Interviewer: The target is bacterial large ribosomal subunit protein uL23: MNKRYSEIIHKPIVTEKSAQMTMNGQYTFEVSKDANKVEIKAAIEQLIKELYPNNKSEVISVNTSATRGRFSRRKRHGRMPKDGKKAIVTIGGDPLELFEA

The starting nanobody, numbered sequentially along its chain, is: QVQLVESGGGVVQPGRSLRLSCAASGFTFSIYYDGWYRQAPGKQRELVAYINYLGSTIRYADSVKGRFTISRDNSKNTMYLQMNSLKPEDTAVYYCARLTFSDSLRLYWGQGTQVTVSS

Modelled complex:
């Protein structure tokens, strides 16, 4: 695969809910809407190798959902937010520290 | 400099109890979760329990639910793990950890304290 993980994994989603999920080994990312679970898993595995080379971490599962632009009545005067995709990645072993670039 | 220091580990017989402490220092105020992880030889590190900074959200791994109790004393900046009805499979190095979050997720670890449950 010629794609770098940064083309697939855009940024971590950091909220109080996602932080609580991180305690359970579940990490939430904004990802390319065109990426499937196989591509996202490979991208996270690459991210772990490059950013966390000493971690004993493995990707157990990937769950995706569409993040649609919030439905709203602002259509006359505003833009619809772009559609996107969210991935919840379950990681076993050493936890990850996630930094927003 | 931030620091987490565990204490309270030791060797005990099955069915007995231990209380672990994790003293935090050097942290500026933030929103965070504190947790206990454990790692037995040859095993992956696993979450045991966690508690948020308010004490309002608490979660346990299924293997310890009903036997272990996590708590905190914010006046001492200290988290506790009361471990009752200890079993040989609870033998591990226990680590406290602090997850801080703002625009990123950062983990801080203590050095670990050994808990050994054997007859």
């Amino acid at each position: 695969m010629n794609k770098r993980y940064s083309e697939i994994i855009h940024k971590p989603i950091v909220t109080e809910k996602s932080a609580q999920m991180t305690m359970n080994g579940q990490y939430t990312f904004e990802v390319s809407k065109d990426a499937n679970k196989v591509e996202i898993k490979a991208a996270i595995e690459q991210l772990i190798k490059e950013l966390y080379p000493n971690n004993k971490s493995e990707v157990i599962s990937v769950n995706t959902s569409a993040t649609r632009g919030r439905f709203s009545r602002r259509k006359r005067h505003g833009r619809m937010p772009k559609d996107g995709k969210k991935a919840i990645v379950t990681i076993g072993g050493d936890p990850l520290e996630l930094f927003e670039a | 400099q931030v620091q987490l220091v565990e204490s309270g580990g030791g060797v005990v017989q099955p069915g007995r109890s231990l209380r672990l402490s994790c003293a935090a220092s050097g942290f500026t105020f933030s929103i965070y979760y504190d947790g206990w992880y454990r790692q037995a030889p040859g095993k992956q590190r696993e979450l045991v329990a966690y508690i948020n900074y308010l004490g309002s959200t608490i979660r346990y791994a299924d293997s310890v639910k009903g036997r272990f109790t996590i708590s905190r004393d914010n006046s001492k900046n200290t988290m506790y793990l009361q471990m009752n009805s200890l079993k040989p499979e609870d033998t591990a190095v226990y680590y406290c950890a602090r997850l801080t979050f703002s625009d990123s997720l950062r983990l801080y670890w203590g050095q670990g304290t050994q808990v050994t449950v054997s007859s």

Designer: All structures and outcomes here are computed predictions, not measurements.

Interviewer: The first step makes p.Tyr33Arg in the binder's CDR1 and p.Tyr50Glu in CDR2. What do those tyrosines do?

Designer: Both lie against target Gln20 and Met23. Tyr33 also touches target Ala19, while Tyr50 hydrogen-bonds to Gln20 and Asn24 on the same helix. With both replaced, predicted affinity falls sharply, and no reliable binding pose emerges. Charges may suit this partly nonpolar patch poorly, though either mutation could be responsible.

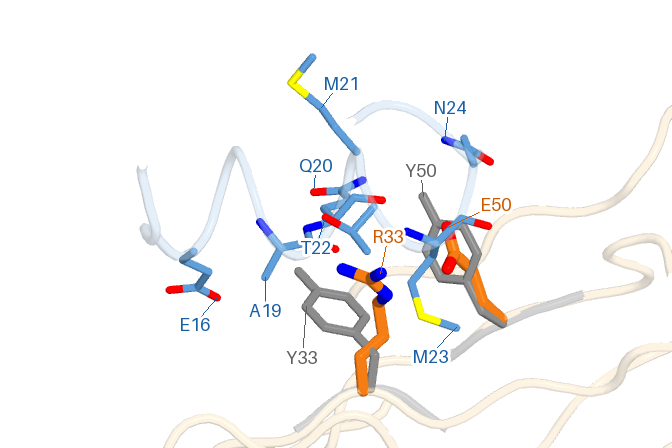
p.Tyr33Arg and p.Tyr50Glu are overlaid on the starting pose, with old side chains gray, new ones orange, and target residues, including Gln20 and Met23, blue. Each close-up shows one of several predicted models, with close polar atoms joined by dashes; the text counts only contacts that most of the models share.

Interviewer: What about p.Leu105Ile in CDR3?

Designer: Leu105 nestles against target Val14, Ala19 and Leu98, sharing a backbone hydrogen bond with the last. The variant is predicted to bind worse, and its placement is uncertain. Isoleucine is similarly hydrophobic but branches nearer the backbone, so shape probably matters here.

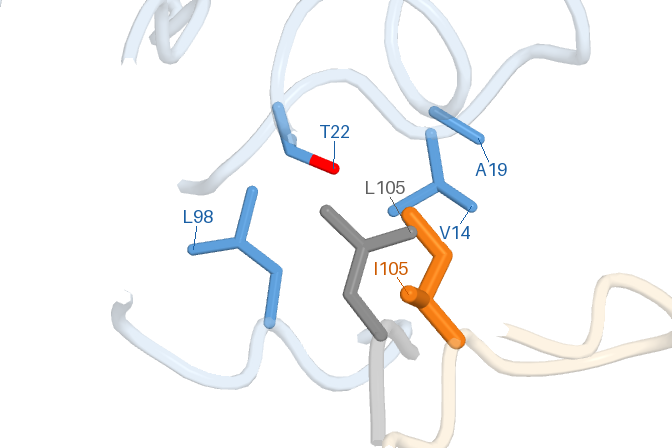
p.Leu105Ile is shown with target Val14, Ala19, Thr22 and Leu98.

Interviewer: How does the CDR3 pair p.Ser104Leu and p.Leu107Arg fare?

Designer: Ser104 contacts target Phe99, and Leu107 rests on target Pro95. The pair is computed to be unfavorable, with no dependable pose, so the starting design remains the current lead. Arginine may be a poor partner for the nonpolar proline ring, but this step cannot separate the mutations.

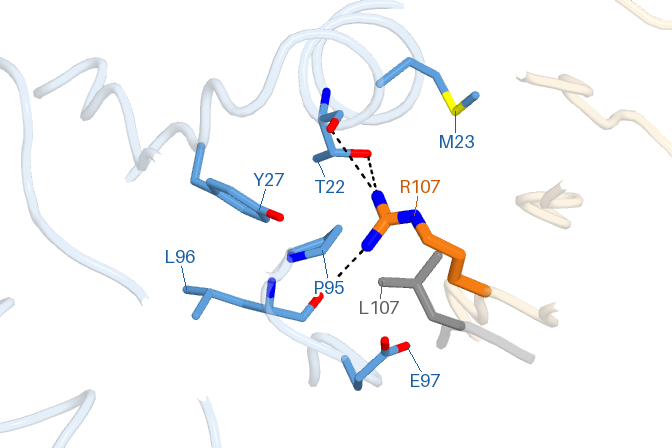
p.Leu107Arg appears near target Thr22, Met23, Tyr27 and Pro95.

Interviewer: And p.Phe101Tyr, in the same loop?

Designer: Phe101 sits against target Thr15, Glu16 and Ala19. Predicted affinity rises, and this variant becomes the current lead. Tyrosine keeps those contacts and adds a hydrogen bond to Glu16. Binder Tyr33 gains one to the same glutamate, while binder Leu105 loses its backbone bond to target Leu98. The likely advantage is a ring that still fits and now offers a hydroxyl to an acidic neighbor.

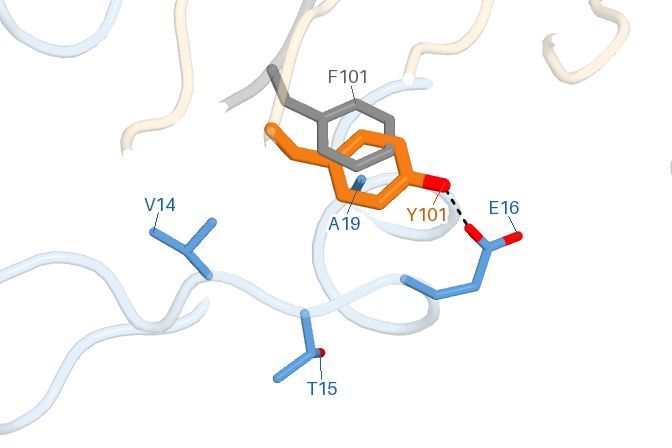
p.Phe101Tyr is shown with target Val14, Thr15, Glu16 and Ala19.

Interviewer: What happens with p.Tyr53Ser in CDR2?

Designer: Tyr53 has no lasting contact with the target. Even so, the mutation is predicted to be very harmful, and the binder has no clear placement. The contacts do not explain this.

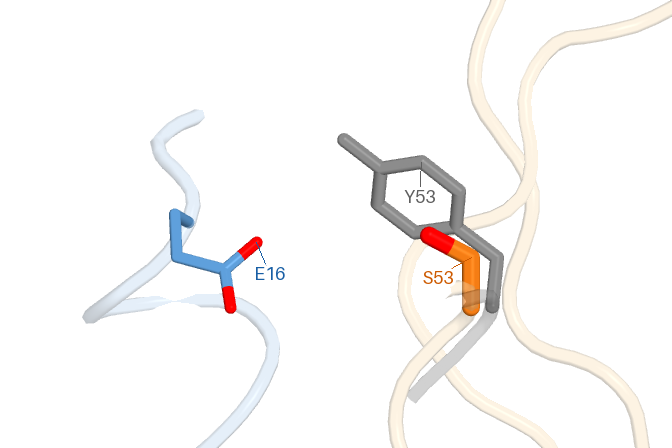
p.Tyr53Ser is overlaid on the lead's pose, with target Glu16 drawn.

Interviewer: The next step is p.Tyr50Asp.

Designer: In the current lead, Tyr50 covers target Gln20, Met23 and Asn24, hydrogen-bonding to Gln20 and Asn24. The variant is predicted to bind far worse and yields no trustworthy pose. A carboxylate beside the methionine may give up water without finding a compensating partner.

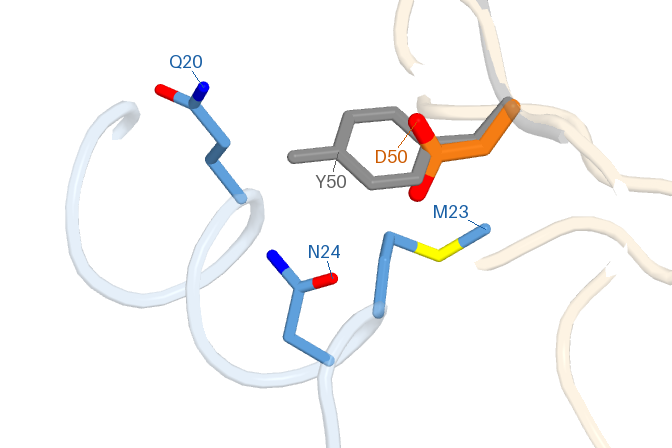
p.Tyr50Asp is overlaid on the lead's pose beside target Gln20, Met23 and Asn24.

Interviewer: What does p.Asp34Leu do in CDR1?

Designer: Asp34 only grazes target Met23. Predicted affinity falls steeply with leucine, leaving the pose unresolved. So slight a contact hardly accounts for that; perhaps the aspartate supports the binder's own loop shape.

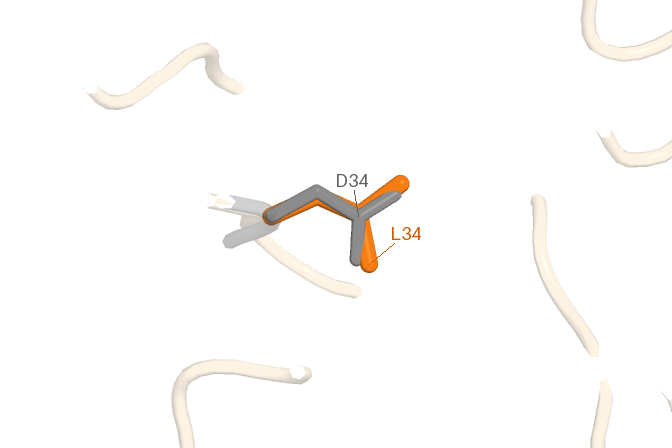
p.Asp34Leu is overlaid on the lead's pose, with no target residue near enough to draw.

Interviewer: Suppose p.Tyr50Thr comes together with p.Tyr101His?

Designer: Tyr50 engages target Gln20, Met23 and Asn24, while Tyr101 meets target Thr15, Glu16 and Ala19. The combination is computed to be strongly unfavorable, and no convincing complex forms. Shrinking both side chains may remove too much packing along the helix, though their shares are unknown.

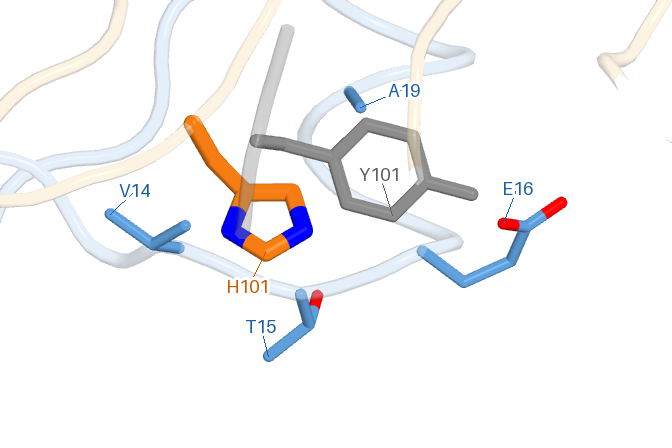
p.Tyr101His is overlaid on the lead's pose near target Thr15, Glu16 and Ala19.

Interviewer: And p.Tyr50Ala with p.Thr57Asn, both in CDR2?

Designer: Tyr50 has those same three partners, and Thr57 just brushes target Gln20. Predicted affinity is about unchanged, so the current lead stays. Ala50 keeps only the contact with target Met23, but Asn57 hydrogen-bonds to target Glu16, as does binder Asn52. Binder Leu47 now reaches target Met23, and binder Arg59 reaches target Gln20. These gains plausibly offset the missing ring, which is dispensable in this pairing.

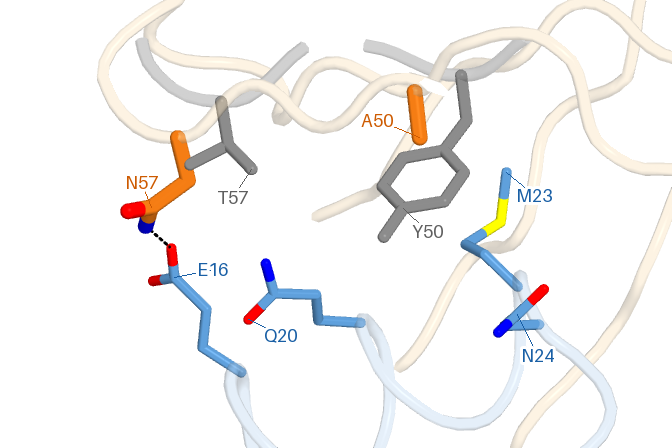
p.Tyr50Ala and p.Thr57Asn are shown with target Glu16, Gln20, Met23 and Asn24.

Interviewer: How does p.Tyr101Asn compare with the current lead?

Designer: It removes the ring that lies on target Thr15, Glu16 and Ala19 and bonds to the glutamate. The variant is predicted to bind much worse, without a settled pose. Asparagine can form hydrogen bonds, but probably lacks the reach and broad surface needed here.

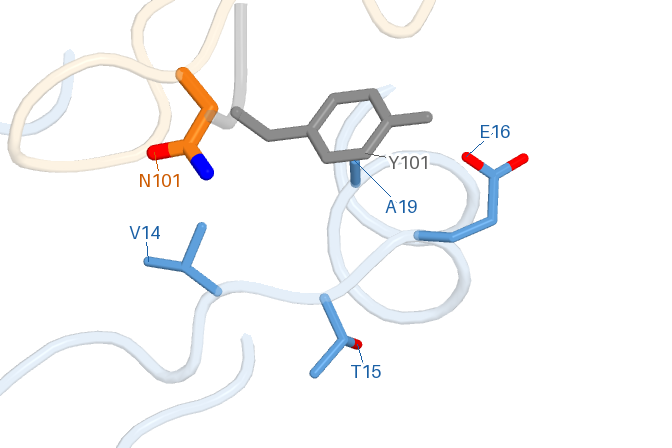
p.Tyr101Asn is overlaid on the lead's pose beside target Thr15, Glu16 and Ala19.

Interviewer: What about p.Tyr101Arg?

Designer: The same tyrosine contacts are at stake, including the bond to target Glu16. Arginine is predicted to be very harmful. One might imagine a salt bridge, but there is no credible pose to support it. A flexible, charged chain apparently cannot stand in for the ring.

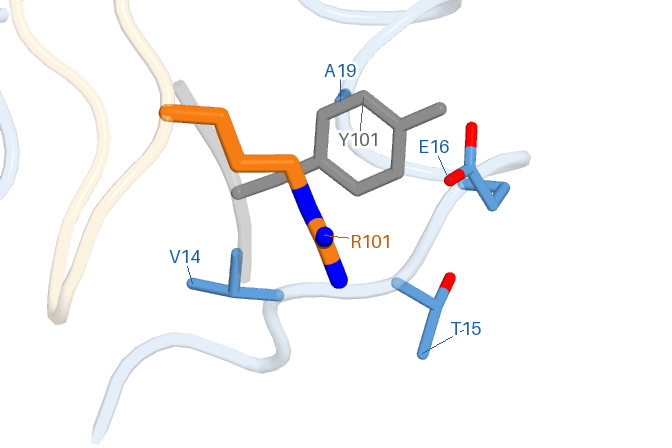
p.Tyr101Arg appears with target Val14, Thr15, Glu16 and Ala19.

Interviewer: Next comes p.Leu107Val.

Designer: Leu107 leans on target Pro95. Predicted affinity falls a long way, and the binder cannot be placed with confidence. Valine is still hydrophobic, but may be too short to reach the proline.

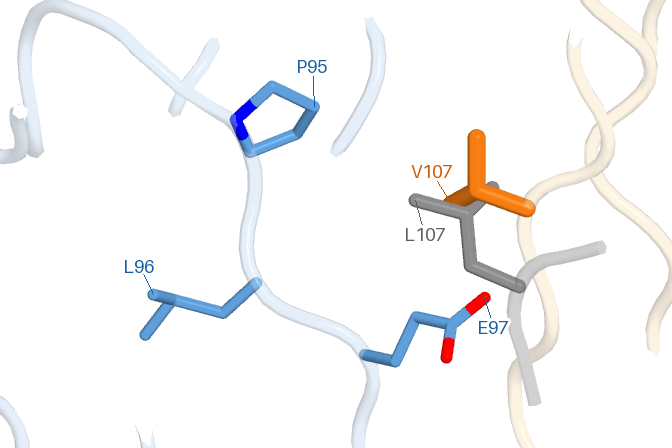
p.Leu107Val is shown with target Pro95, Leu96 and Glu97.

Interviewer: And its CDR3 neighbor, with p.Arg106Glu?

Designer: Arg106 lightly touches target Leu98, Phe99 and Glu100. The charge reversal is computed to be unfavorable. The binder adopts a different pose, in which Glu106 skims target Ser6. Repulsion from target Glu100 could disfavor the earlier arrangement.

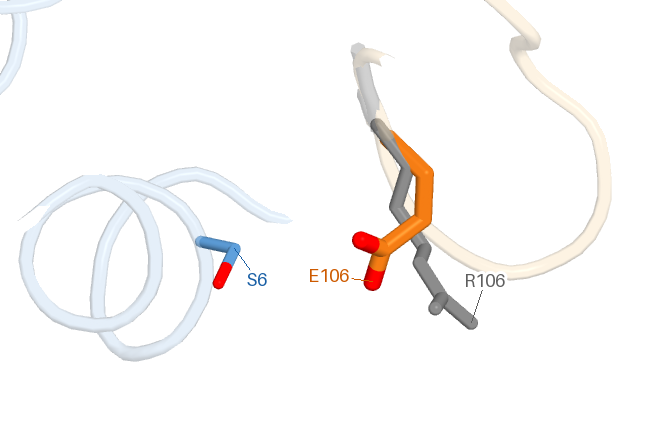
p.Arg106Glu is shown near target Ser6, with the earlier binder overlaid on the variant's pose.

Interviewer: What follows from p.Tyr33Phe with p.Asp34Ser?

Designer: Tyr33 hydrogen-bonds to target Glu16 and also contacts target Ala19, Gln20 and Met23; Asp34 sits at the edge of that methionine. The pair is predicted to bind far worse, with no well-defined pose. Losing the hydroxyl may matter, but so may losing the aspartate, as p.Asp34Leu suggests.

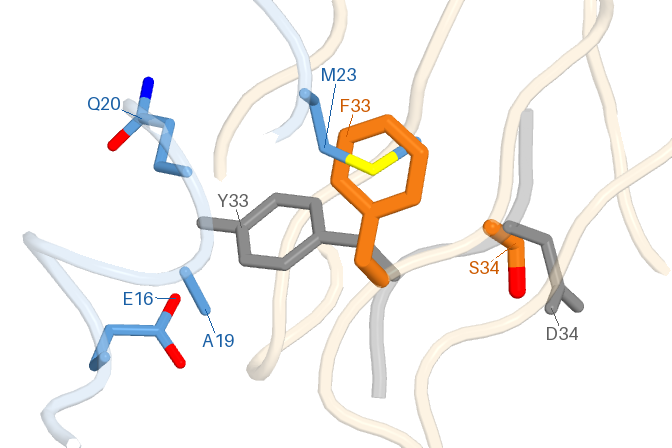
p.Tyr33Phe and p.Asp34Ser are overlaid on the lead's pose near target Glu16, Ala19, Gln20 and Met23.

Interviewer: How about p.Asp34Met with p.Tyr101Met?

Designer: Asp34 has its marginal contact with target Met23, and Tyr101 its seat on target Thr15, Glu16 and Ala19. This step is computed to be highly unfavorable, and no new contacts can be trusted. Methionine offers neither the acid nor the flat ring, and either loss could be the cause.

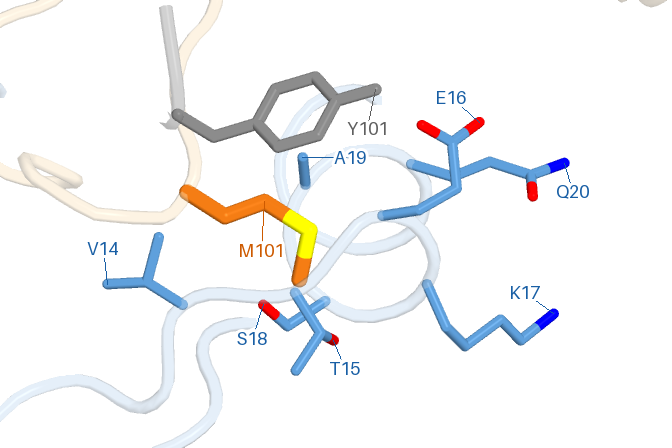
p.Tyr101Met is overlaid on the lead's pose beside target residues Val14 through Gln20.

Interviewer: What of p.Ile31Asn in CDR1 with p.Leu54Asp in CDR2?

Designer: Neither original residue touches the target consistently. The pair is predicted to be helpful and joins Tyr101 in the current lead. The new residues make no stable contact either, and binder Tyr33 and Tyr101 both lose their hydrogen bonds to target Glu16. The contacts leave the gain unexplained, but suggest those bonds are not essential.

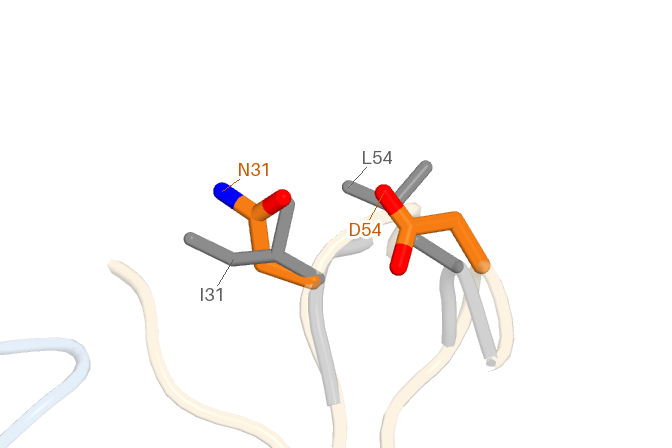
p.Ile31Asn and p.Leu54Asp are shown, with no target residue near enough to draw.

Interviewer: How does p.Ser104Leu fare alongside p.Leu107Trp?

Designer: Ser104 now contacts target Glu100, and Leu107 still rests on target Pro95. Predicted affinity rises, and both mutations are kept. Leu104 lies against target Phe99, while Trp107 spans target Thr22, Met23 and Pro95. The large ring plausibly bridges the target's helix and loop, though neither mutation is isolated. Leu104 also appears in the earlier pair with Arg107, which points to position 107 as the difference, with the caveat that the backgrounds differ.

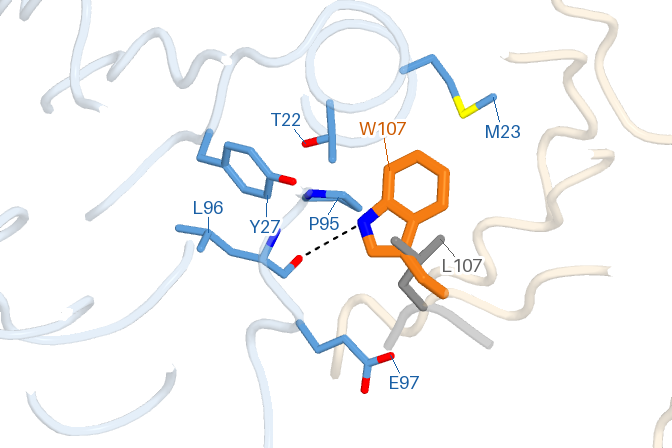
p.Leu107Trp appears near target Thr22, Met23, Tyr27 and Pro95.

Interviewer: Which design ranks highest overall?

Designer: The one carrying p.Ile31Asn, p.Leu54Asp, p.Phe101Tyr, p.Ser104Leu and p.Leu107Trp. It is predicted to bind far better than the start, with moderate confidence in the modelled interface. Its sequence is: QVQLVESGGGVVQPGRSLRLSCAASGFTFSNYYDGWYRQAPGKQRELVAYINYDGSTIRYADSVKGRFTISRDNSKNTMYLQMNSLKPEDTAVYYCARLTYSDLLRWYWGQGTQVTVSS

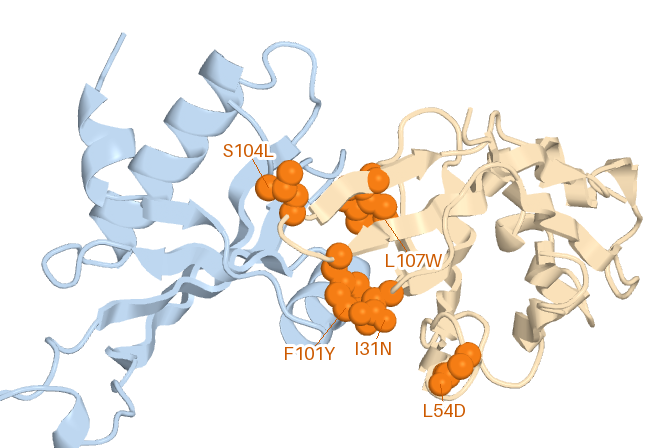
The whole final complex shows the target in pale blue, the binder in pale orange, and side chains that differ from the start as orange spheres.

Interviewer: So what does this target want from a binder?

Designer: The predictions favor aromatic and hydrophobic cover over the target's helix around Ala19, Thr22 and Met23, extending to its loop from Pro95 to Phe99. In the binder's CDR3, that means leucines at 99 and 105, an aromatic ring at 101, preferably tyrosine, and tryptophan at 107 paired with leucine at 104.

Binder Tyr33 and Tyr50 cover target Gln20 and Met23, with Tyr50 bonding to target Gln20 and Asn24, although alanine at 50 is tolerated alongside Asn57. The framework contributes too: Tyr37 and Gln44 hydrogen-bond to the backbones of target Met23 and Gly93, respectively, and Trp109 rests on target Pro95.

Outside the main contacts, the predictions favor keeping binder Asp34 and Tyr53 and adopting the polar pair Asn31 and Asp54, for reasons the interface does not reveal. They argue against an acid at binder positions 50 or 106, asparagine or arginine at 101, isoleucine at 105 and valine at 107. Hydrophobicity alone appears insufficient for this surface, where a side chain also needs suitable shape and reach.